# Tuning a nanobody against a phage tail collar protein

The target is a phage tail collar domain-containing protein from Paenibacillus, and the sequence here may be just one domain of it. The site is built around a β-strand near the N-terminus, with contributions from a second strand and nearby loops and helices.

Target sequence: MNKPYLGEIRKFTGESAPAGWVFCNGQELSVEQYQSLYAVIGAAYGGDGVNTFKVPELPQVKCFRTRENTAVQQQFMIATEGLVHEWNELRLT

Starting nanobody: QVQLQESGGGLVQAGGSLRLSCAASGRTDSTSFGGWFRQAPGKEREFVAAVRLSSGSTYYADSVKGRFTISRDNAKNTVFLQMNSLKPEDTAVYYCAGHTIPVFSRDEDIYAYWGKGTQVTVSS

This is the structural model for those sequences.
Amino acid sequence: MNKPYLGEIRKFTGESAPAGWVFCNGQELSVEQYQSLYAVIGAAYGGDGVNTFKVPELPQVKCFRTRENTAVQQQFMIATEGLVHEWNELRLT
Amino acid sequence: QVQLQESGGGLVQAGGSLRLSCAASGRTDSTSFGGWFRQAPGKEREFVAAVRLSSGSTYYADSVKGRFTISRDNAKNTVFLQMNSLKPEDTAVYYCAGHTIPVFSRDEDIYAYWGKGTQVTVSS
């Protein structure tokens, strides 16, 4: 899995988001707990912009049954940690 | 509602340079990111670069960092891809793409608008 940029959105298949990600279900997050992500998106999707902010609400991508006949769902998730922005990476080269 | 049109593709020798342009038409006021994807024959389409139109912040696939530069000119509704130090592995159809979500993604399913593509061929 390539290192994400902070705030990057990817698809994920699973019931729980991996460490360092949350699903994009439009939920409120604590600014104190997610300070890095708040620095990227602010209150663009809602929240009070002081104590809380929201993540995007993106539609579920797909719901399939696997060959093992297990229902699976693809959802978008947003990175709560990661690379900050491109000029930091360019300066490292 | 937004139409994207690429230009600047062509044939170039390894080590050479090309500059791609992507002109947007229609109403582009909700577009947050412009970017480029590429697809070589028989391969999956892959992310190349993106730029946040509001700030100019740029994002690159590891395979092109240091060689490609994405930029934008908001007055002209145009996104550019300067491709330097080209390699035969860069041969592909390059697609301009855009999306309305104000955060970065390399996932093509996030991108709502697509151009028809322009061929870039890098000979050895």

Residues are numbered sequentially along each chain, without an antibody scheme. All structures, and all verdicts on whether binding rises, falls or holds, are computed rather than measured.

At the start, the binder lays CDR3 along target G7 to K11, while CDR2 meets target Y5 and E86. Each round modifies the parent, meaning the best design so far.

## Round 1: D107E

Binder D107, in CDR3, rests against target K11 and forms a salt bridge with it. Given D107E, the model expects greatly improved binding, and this becomes the parent.

Glutamate lies against target R10 and K11 and hydrogen-bonds to the K11 backbone, which its extra methylene probably brings within reach. Elsewhere, binder R52 and S57 gain polar contacts with target E89, and binder D109 shifts its packing from target K11 to F76, so the benefit may be distributed.

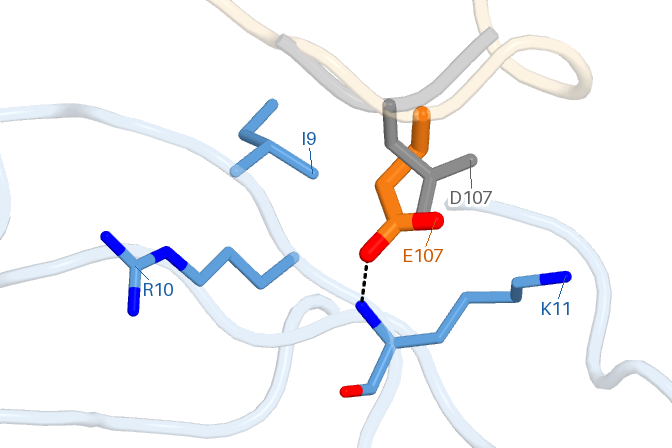
D107E beside target I9, R10 and K11, with the old side chain gray, the new one orange and target residues blue. In every panel, a dashed line is a polar contact in that particular model; the text follows the consensus of the predictions, so the two can differ.

## Round 2: T58L+D109Y

In CDR2, T58 hydrogen-bonds through its backbone to target H85; in CDR3, D109 pairs with target K11 and touches F76. This variant should bind far less avidly than the parent, which stays.

No reliable pose emerges. Losing the salt bridge is a plausible cause, but neither substitution is tested alone.

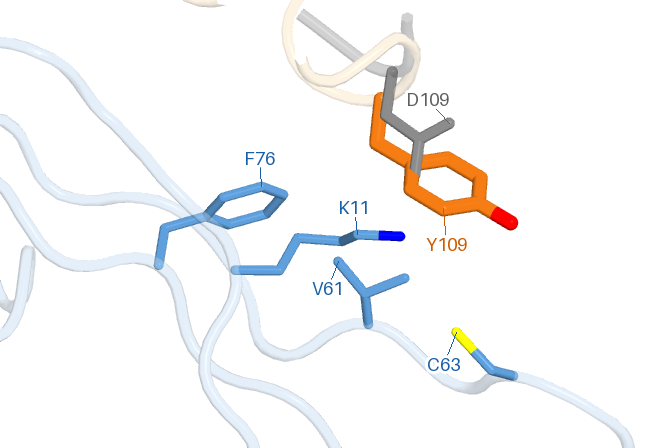
D109Y with target K11, V61, C63 and F76.

## Round 3: I101H+E107D

CDR3's I101 contacts target I9 and L58, while E107 holds the target K11 backbone. Following these substitutions, the complex is predicted to be about equally stable, and the parent is kept.

H101 turns to target Y45, packing and hydrogen-bonding there, and D107 recovers its salt bridge. Since this reverses round 1 at little net cost, histidine may be compensating.

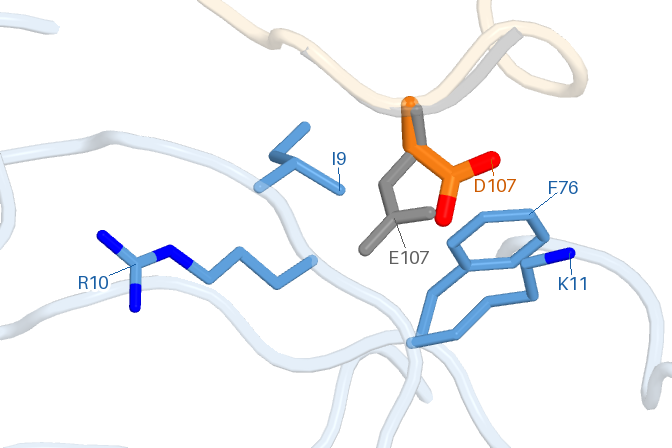
E107D with target I9, R10, K11 and F76.

## Round 4: T58I+P102I+S105K

Binder T58 bonds to target H85. In CDR3, P102 leans on target Y45, and S105 hydrogen-bonds to the target I9 backbone. Given all three substitutions, the model expects sharply diminished binding, and they are dropped.

The binder cannot be placed with confidence. Lysine may be too long for serine's place against the strand, though the other changes could contribute.

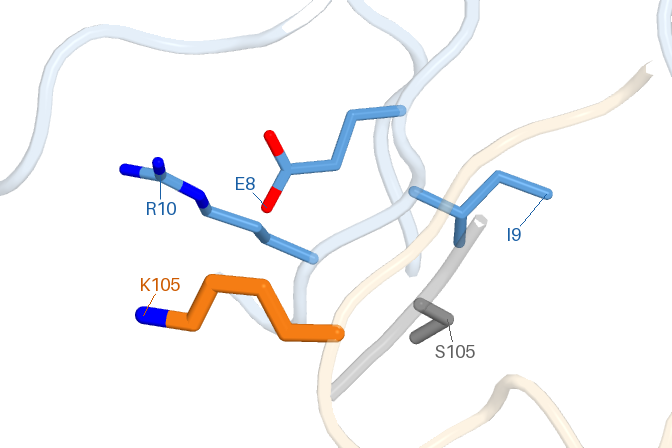
S105K with target E8, I9 and R10.

## Round 5: Y59I+F104E

Both binder aromatics touch target Y5. CDR2's Y59 also meets target H85, while CDR3's F104 contacts target E8 and pairs backbone to backbone with I9. The variant should bind much less avidly, so the parent stands.

The pose is uncertain. I suspect that removing both rings, while putting an acid near target E8, undermines this patch.

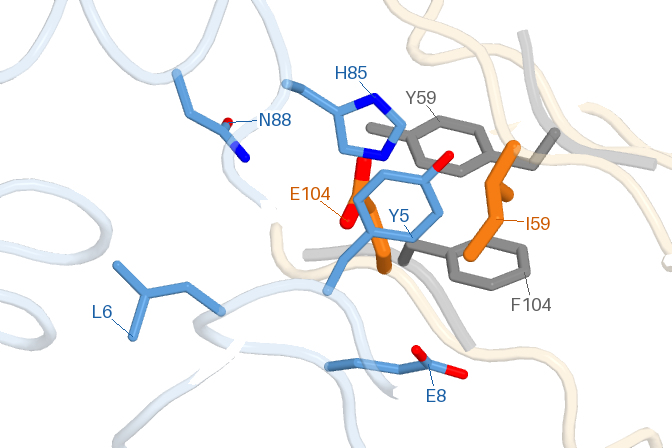
F104E and Y59I with target Y5, E8 and H85.

## Round 6: R106Y+D109E

CDR3's R106 forms a salt bridge with target E8 but lies near the like-charged R10. Binder D109 engages target K11 and F76. Following this pair, the modelled complex is more stable, and both are carried forward.

Y106 packs against target R10 and hydrogen-bonds to it. E109 keeps the aspartate's contacts and adds packing on target K11. Relieved repulsion, longer reach or both could explain the gain.

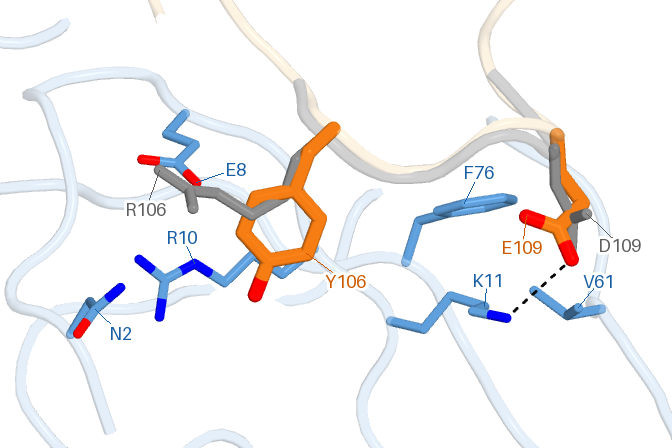
R106Y and D109E with target E8, R10, K11 and F76.

## Round 7: V103T

CDR3's V103 sits against target G7 and I9. Given V103T, the model expects essentially unaltered binding, and the parent remains.

Threonine hydrogen-bonds to the target G7 backbone but loses I9, while binder P102 picks up target I41. It looks like an even trade between similarly shaped residues.

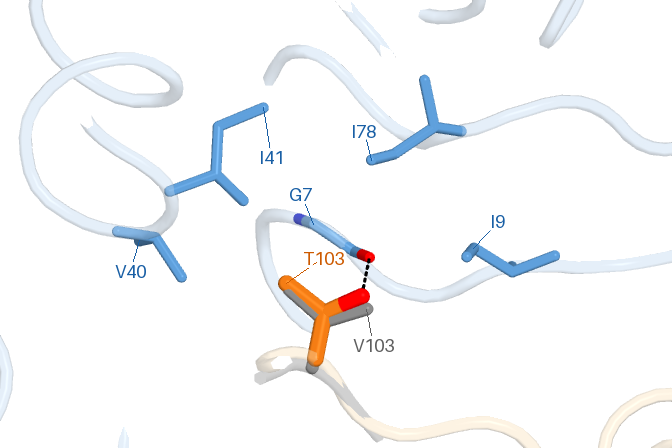
V103T with target G7, I9 and I41.

## Round 8: I110Y

CDR3's I110 nestles against target I9 and F76. With tyrosine here, the binder should hold far less avidly than the parent, which is retained.

There is no trustworthy pose to inspect, but a large ring with a hydroxyl probably overfills this hydrophobic spot.

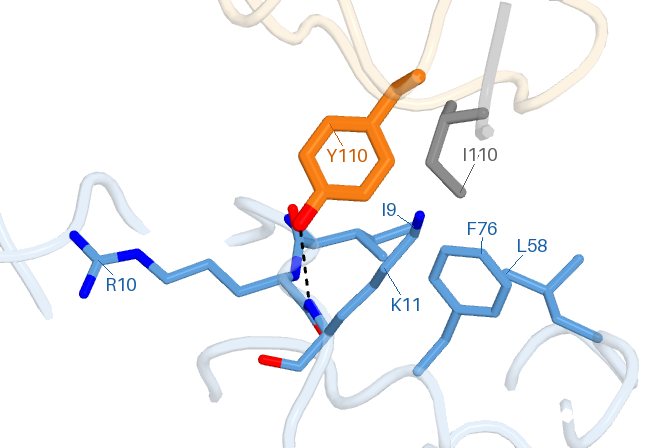
I110Y with target I9, L58 and F76.

## Round 9: Y59T+S105F+E107D

Binder Y59 contacts target Y5, H85 and E89, while S105 and E107 bond to the target backbone at I9 and K11. Following these substitutions, the complex is predicted to be much less stable, and none is kept.

The model finds no convincing arrangement. Each change threatens a hydrogen bond, so the blame cannot be apportioned.

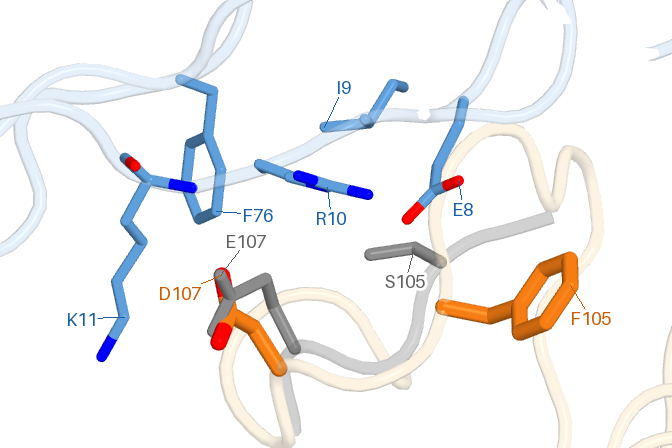
E107D and S105F, overlaid on the parent's pose, with target E8 to K11 and F76.

## Round 10: R52I+F104V+S105D

CDR2's R52 forms a salt bridge with target E89, and binder F104 and S105 both bond to the target I9 backbone. Given this trio, the model expects severely diminished binding, leaving the parent in place.

Placement is again unreliable. The lost ring, the lost salt bridge and a new acid near target E8 are all candidates.

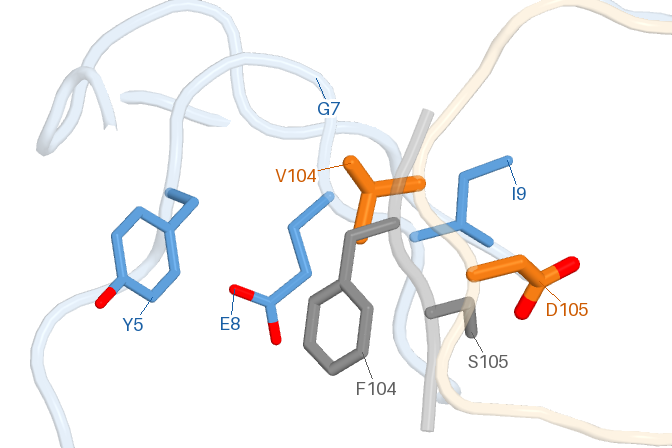
F104V and S105D with target Y5, G7, E8 and I9.

## Round 11: T100R+V103T

In CDR3, T100 only grazes target Y45, and V103 contacts target G7 and I9. This variant should bind about as avidly as the parent and is not adopted.

R100 finds no lasting partner, which may be why it is tolerated. T103 behaves as in round 7.

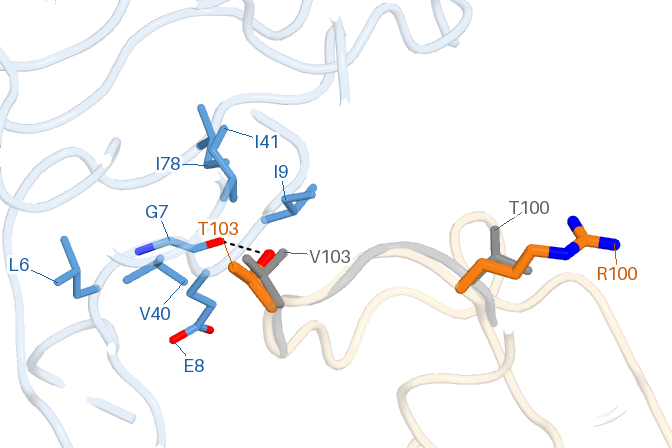
V103T and T100R with target G7, I9 and I41.

## Round 12: R52K+P102V+V103T

Binder R52 pairs with target E89, P102 touches target Y45, and V103 meets target G7 and I9. Following these substitutions, the computed complex is more stable, and it becomes the parent.

V102 packs against target I41 and Y45 and bonds to Y45 through its backbone. T103 again bonds to target G7, K52 has no persistent contact, and binder I101 loses target L58. As V103T alone is neutral, I favor V102, which has the backbone NH that proline lacks, but its effect is not isolated.

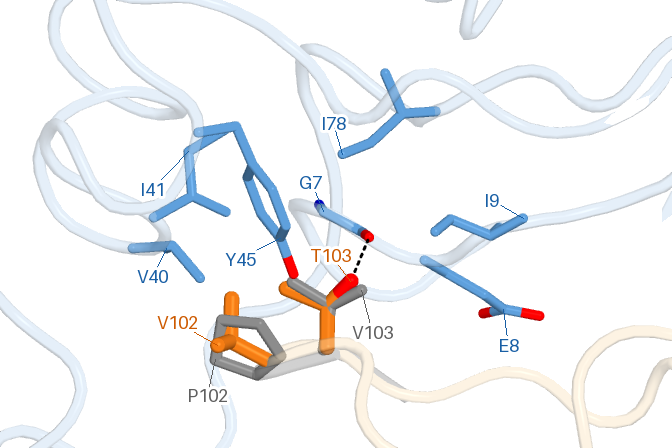
V103T and P102V with target G7, I9, I41 and Y45.

## Round 13: T58Q+Y106E

Binder T58 bonds to target H85, and Y106 to target R10. Given this pair, the model expects little change in binding, so the parent stays.

Q58 preserves the backbone bond. E106 gives up target R10 and sits near the like-charged E8. These contacts do not explain the tolerance, but tyrosine appears dispensable.

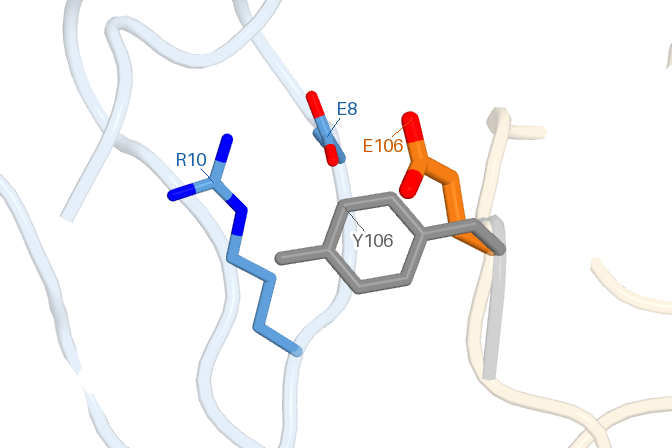
Y106E with target E8 and R10.

## Round 14: Y59M

Binder Y59 lies against target Y5 and H85. The methionine variant should bind far less avidly than the parent and is set aside.

M59 keeps target Y5 but exchanges H85 for W87. Binder S57 loses target H85, F104 loses target Y5, and Y106 trades its bond to target R10 for packing on E8. The ring seems to organize contacts beyond its own.

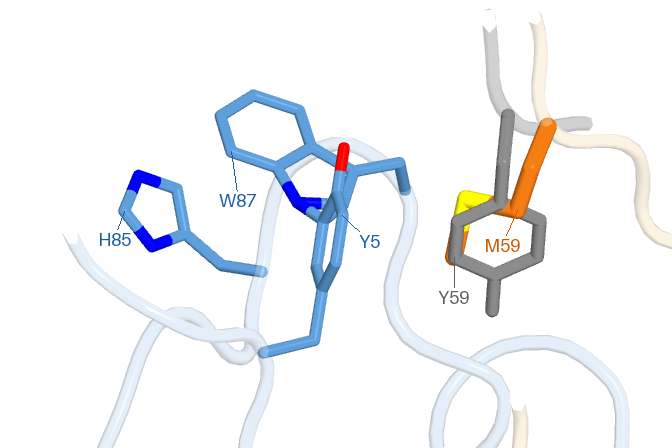
Y59M with target Y5, H85 and W87.

## Round 15: I110V

Binder I110 touches target I9 and F76. Following I110V, the complex is predicted to be about as stable, and the parent is unchanged.

Valine retains only target F76, while binder I101 gains target P56 and L58, perhaps compensating. Set beside round 8, this suggests the position accepts trimming more readily than bulk.

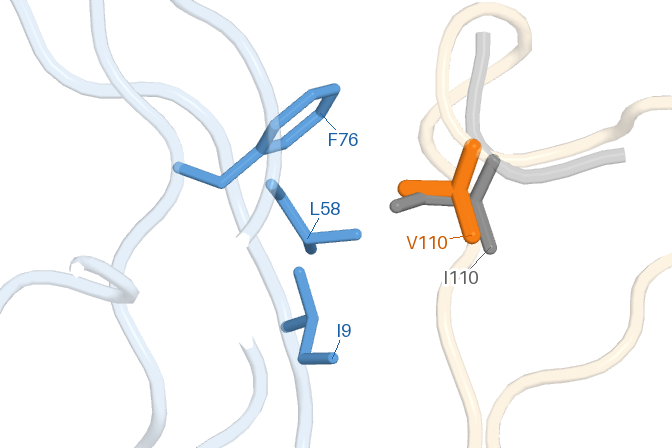
I110V with target I9, L58 and F76.

## Round 16: E107P

Binder E107 lies along target R10 and K11, bonding to the K11 backbone. Given E107P, the model expects greatly diminished binding, and glutamate stays.

Proline touches target R10, K11 and F76 but lacks that bond. Binder S57 and S105 lose packing, and Y106 again swaps its target R10 bond for contact with E8. The missing carboxylate and a constrained backbone probably both matter.

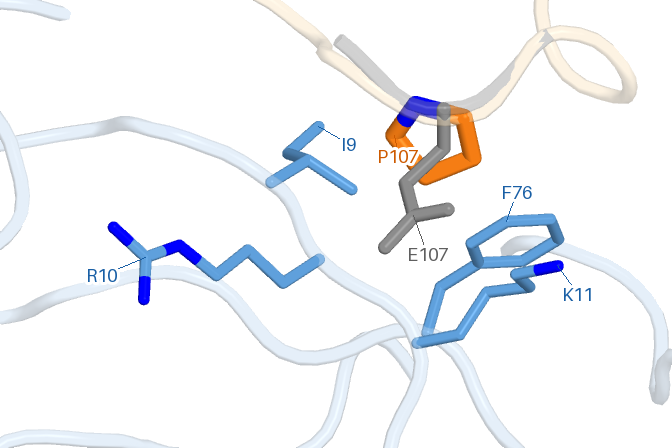
E107P with target I9, R10, K11 and F76.

## The resulting design

The best design comes from round 12 and carries R52K+P102V+V103T+R106Y+D107E+D109E. It is predicted to bind far better than the start, with a confidently modelled interface.

Final sequence: QVQLQESGGGLVQAGGSLRLSCAASGRTDSTSFGGWFRQAPGKEREFVAAVKLSSGSTYYADSVKGRFTISRDNAKNTVFLQMNSLKPEDTAVYYCAGHTIVTFSYEEEIYAYWGKGTQVTVSS

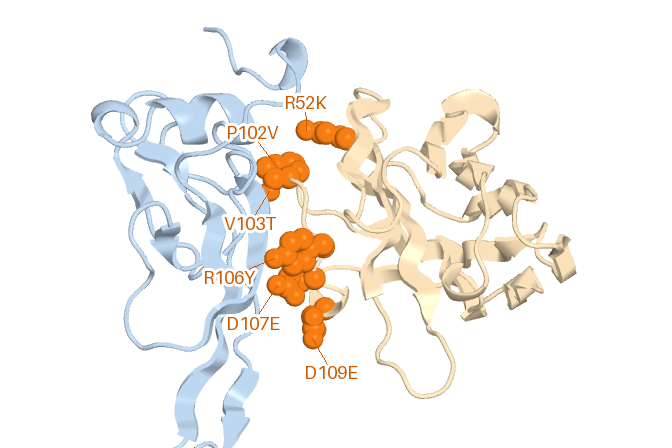
The final complex, with the target pale blue, the binder pale orange and side chains that differ from the start as orange spheres.

## What this target wants

The predictions favor a CDR3 that hydrogen-bonds along the target backbone from G7 to K11. The clearest preferences on the binder are glutamate at 107, tyrosine at 59 against target Y5 and H85, and a compact aliphatic residue at 110 against target F76.

Evidence from combined substitutions, which is less certain, supports binder F104, a small hydroxyl at 105, an acid at 109 facing target K11, and valine at 102 against target I41 and Y45. Binder positions 100, 103 and 106 look more forgiving.

The predictions argue against proline at 107, a bulky ring at 110 and removing the ring at 59. Replacing F104 or S105 also looks risky, since every combination that does so fares much worse.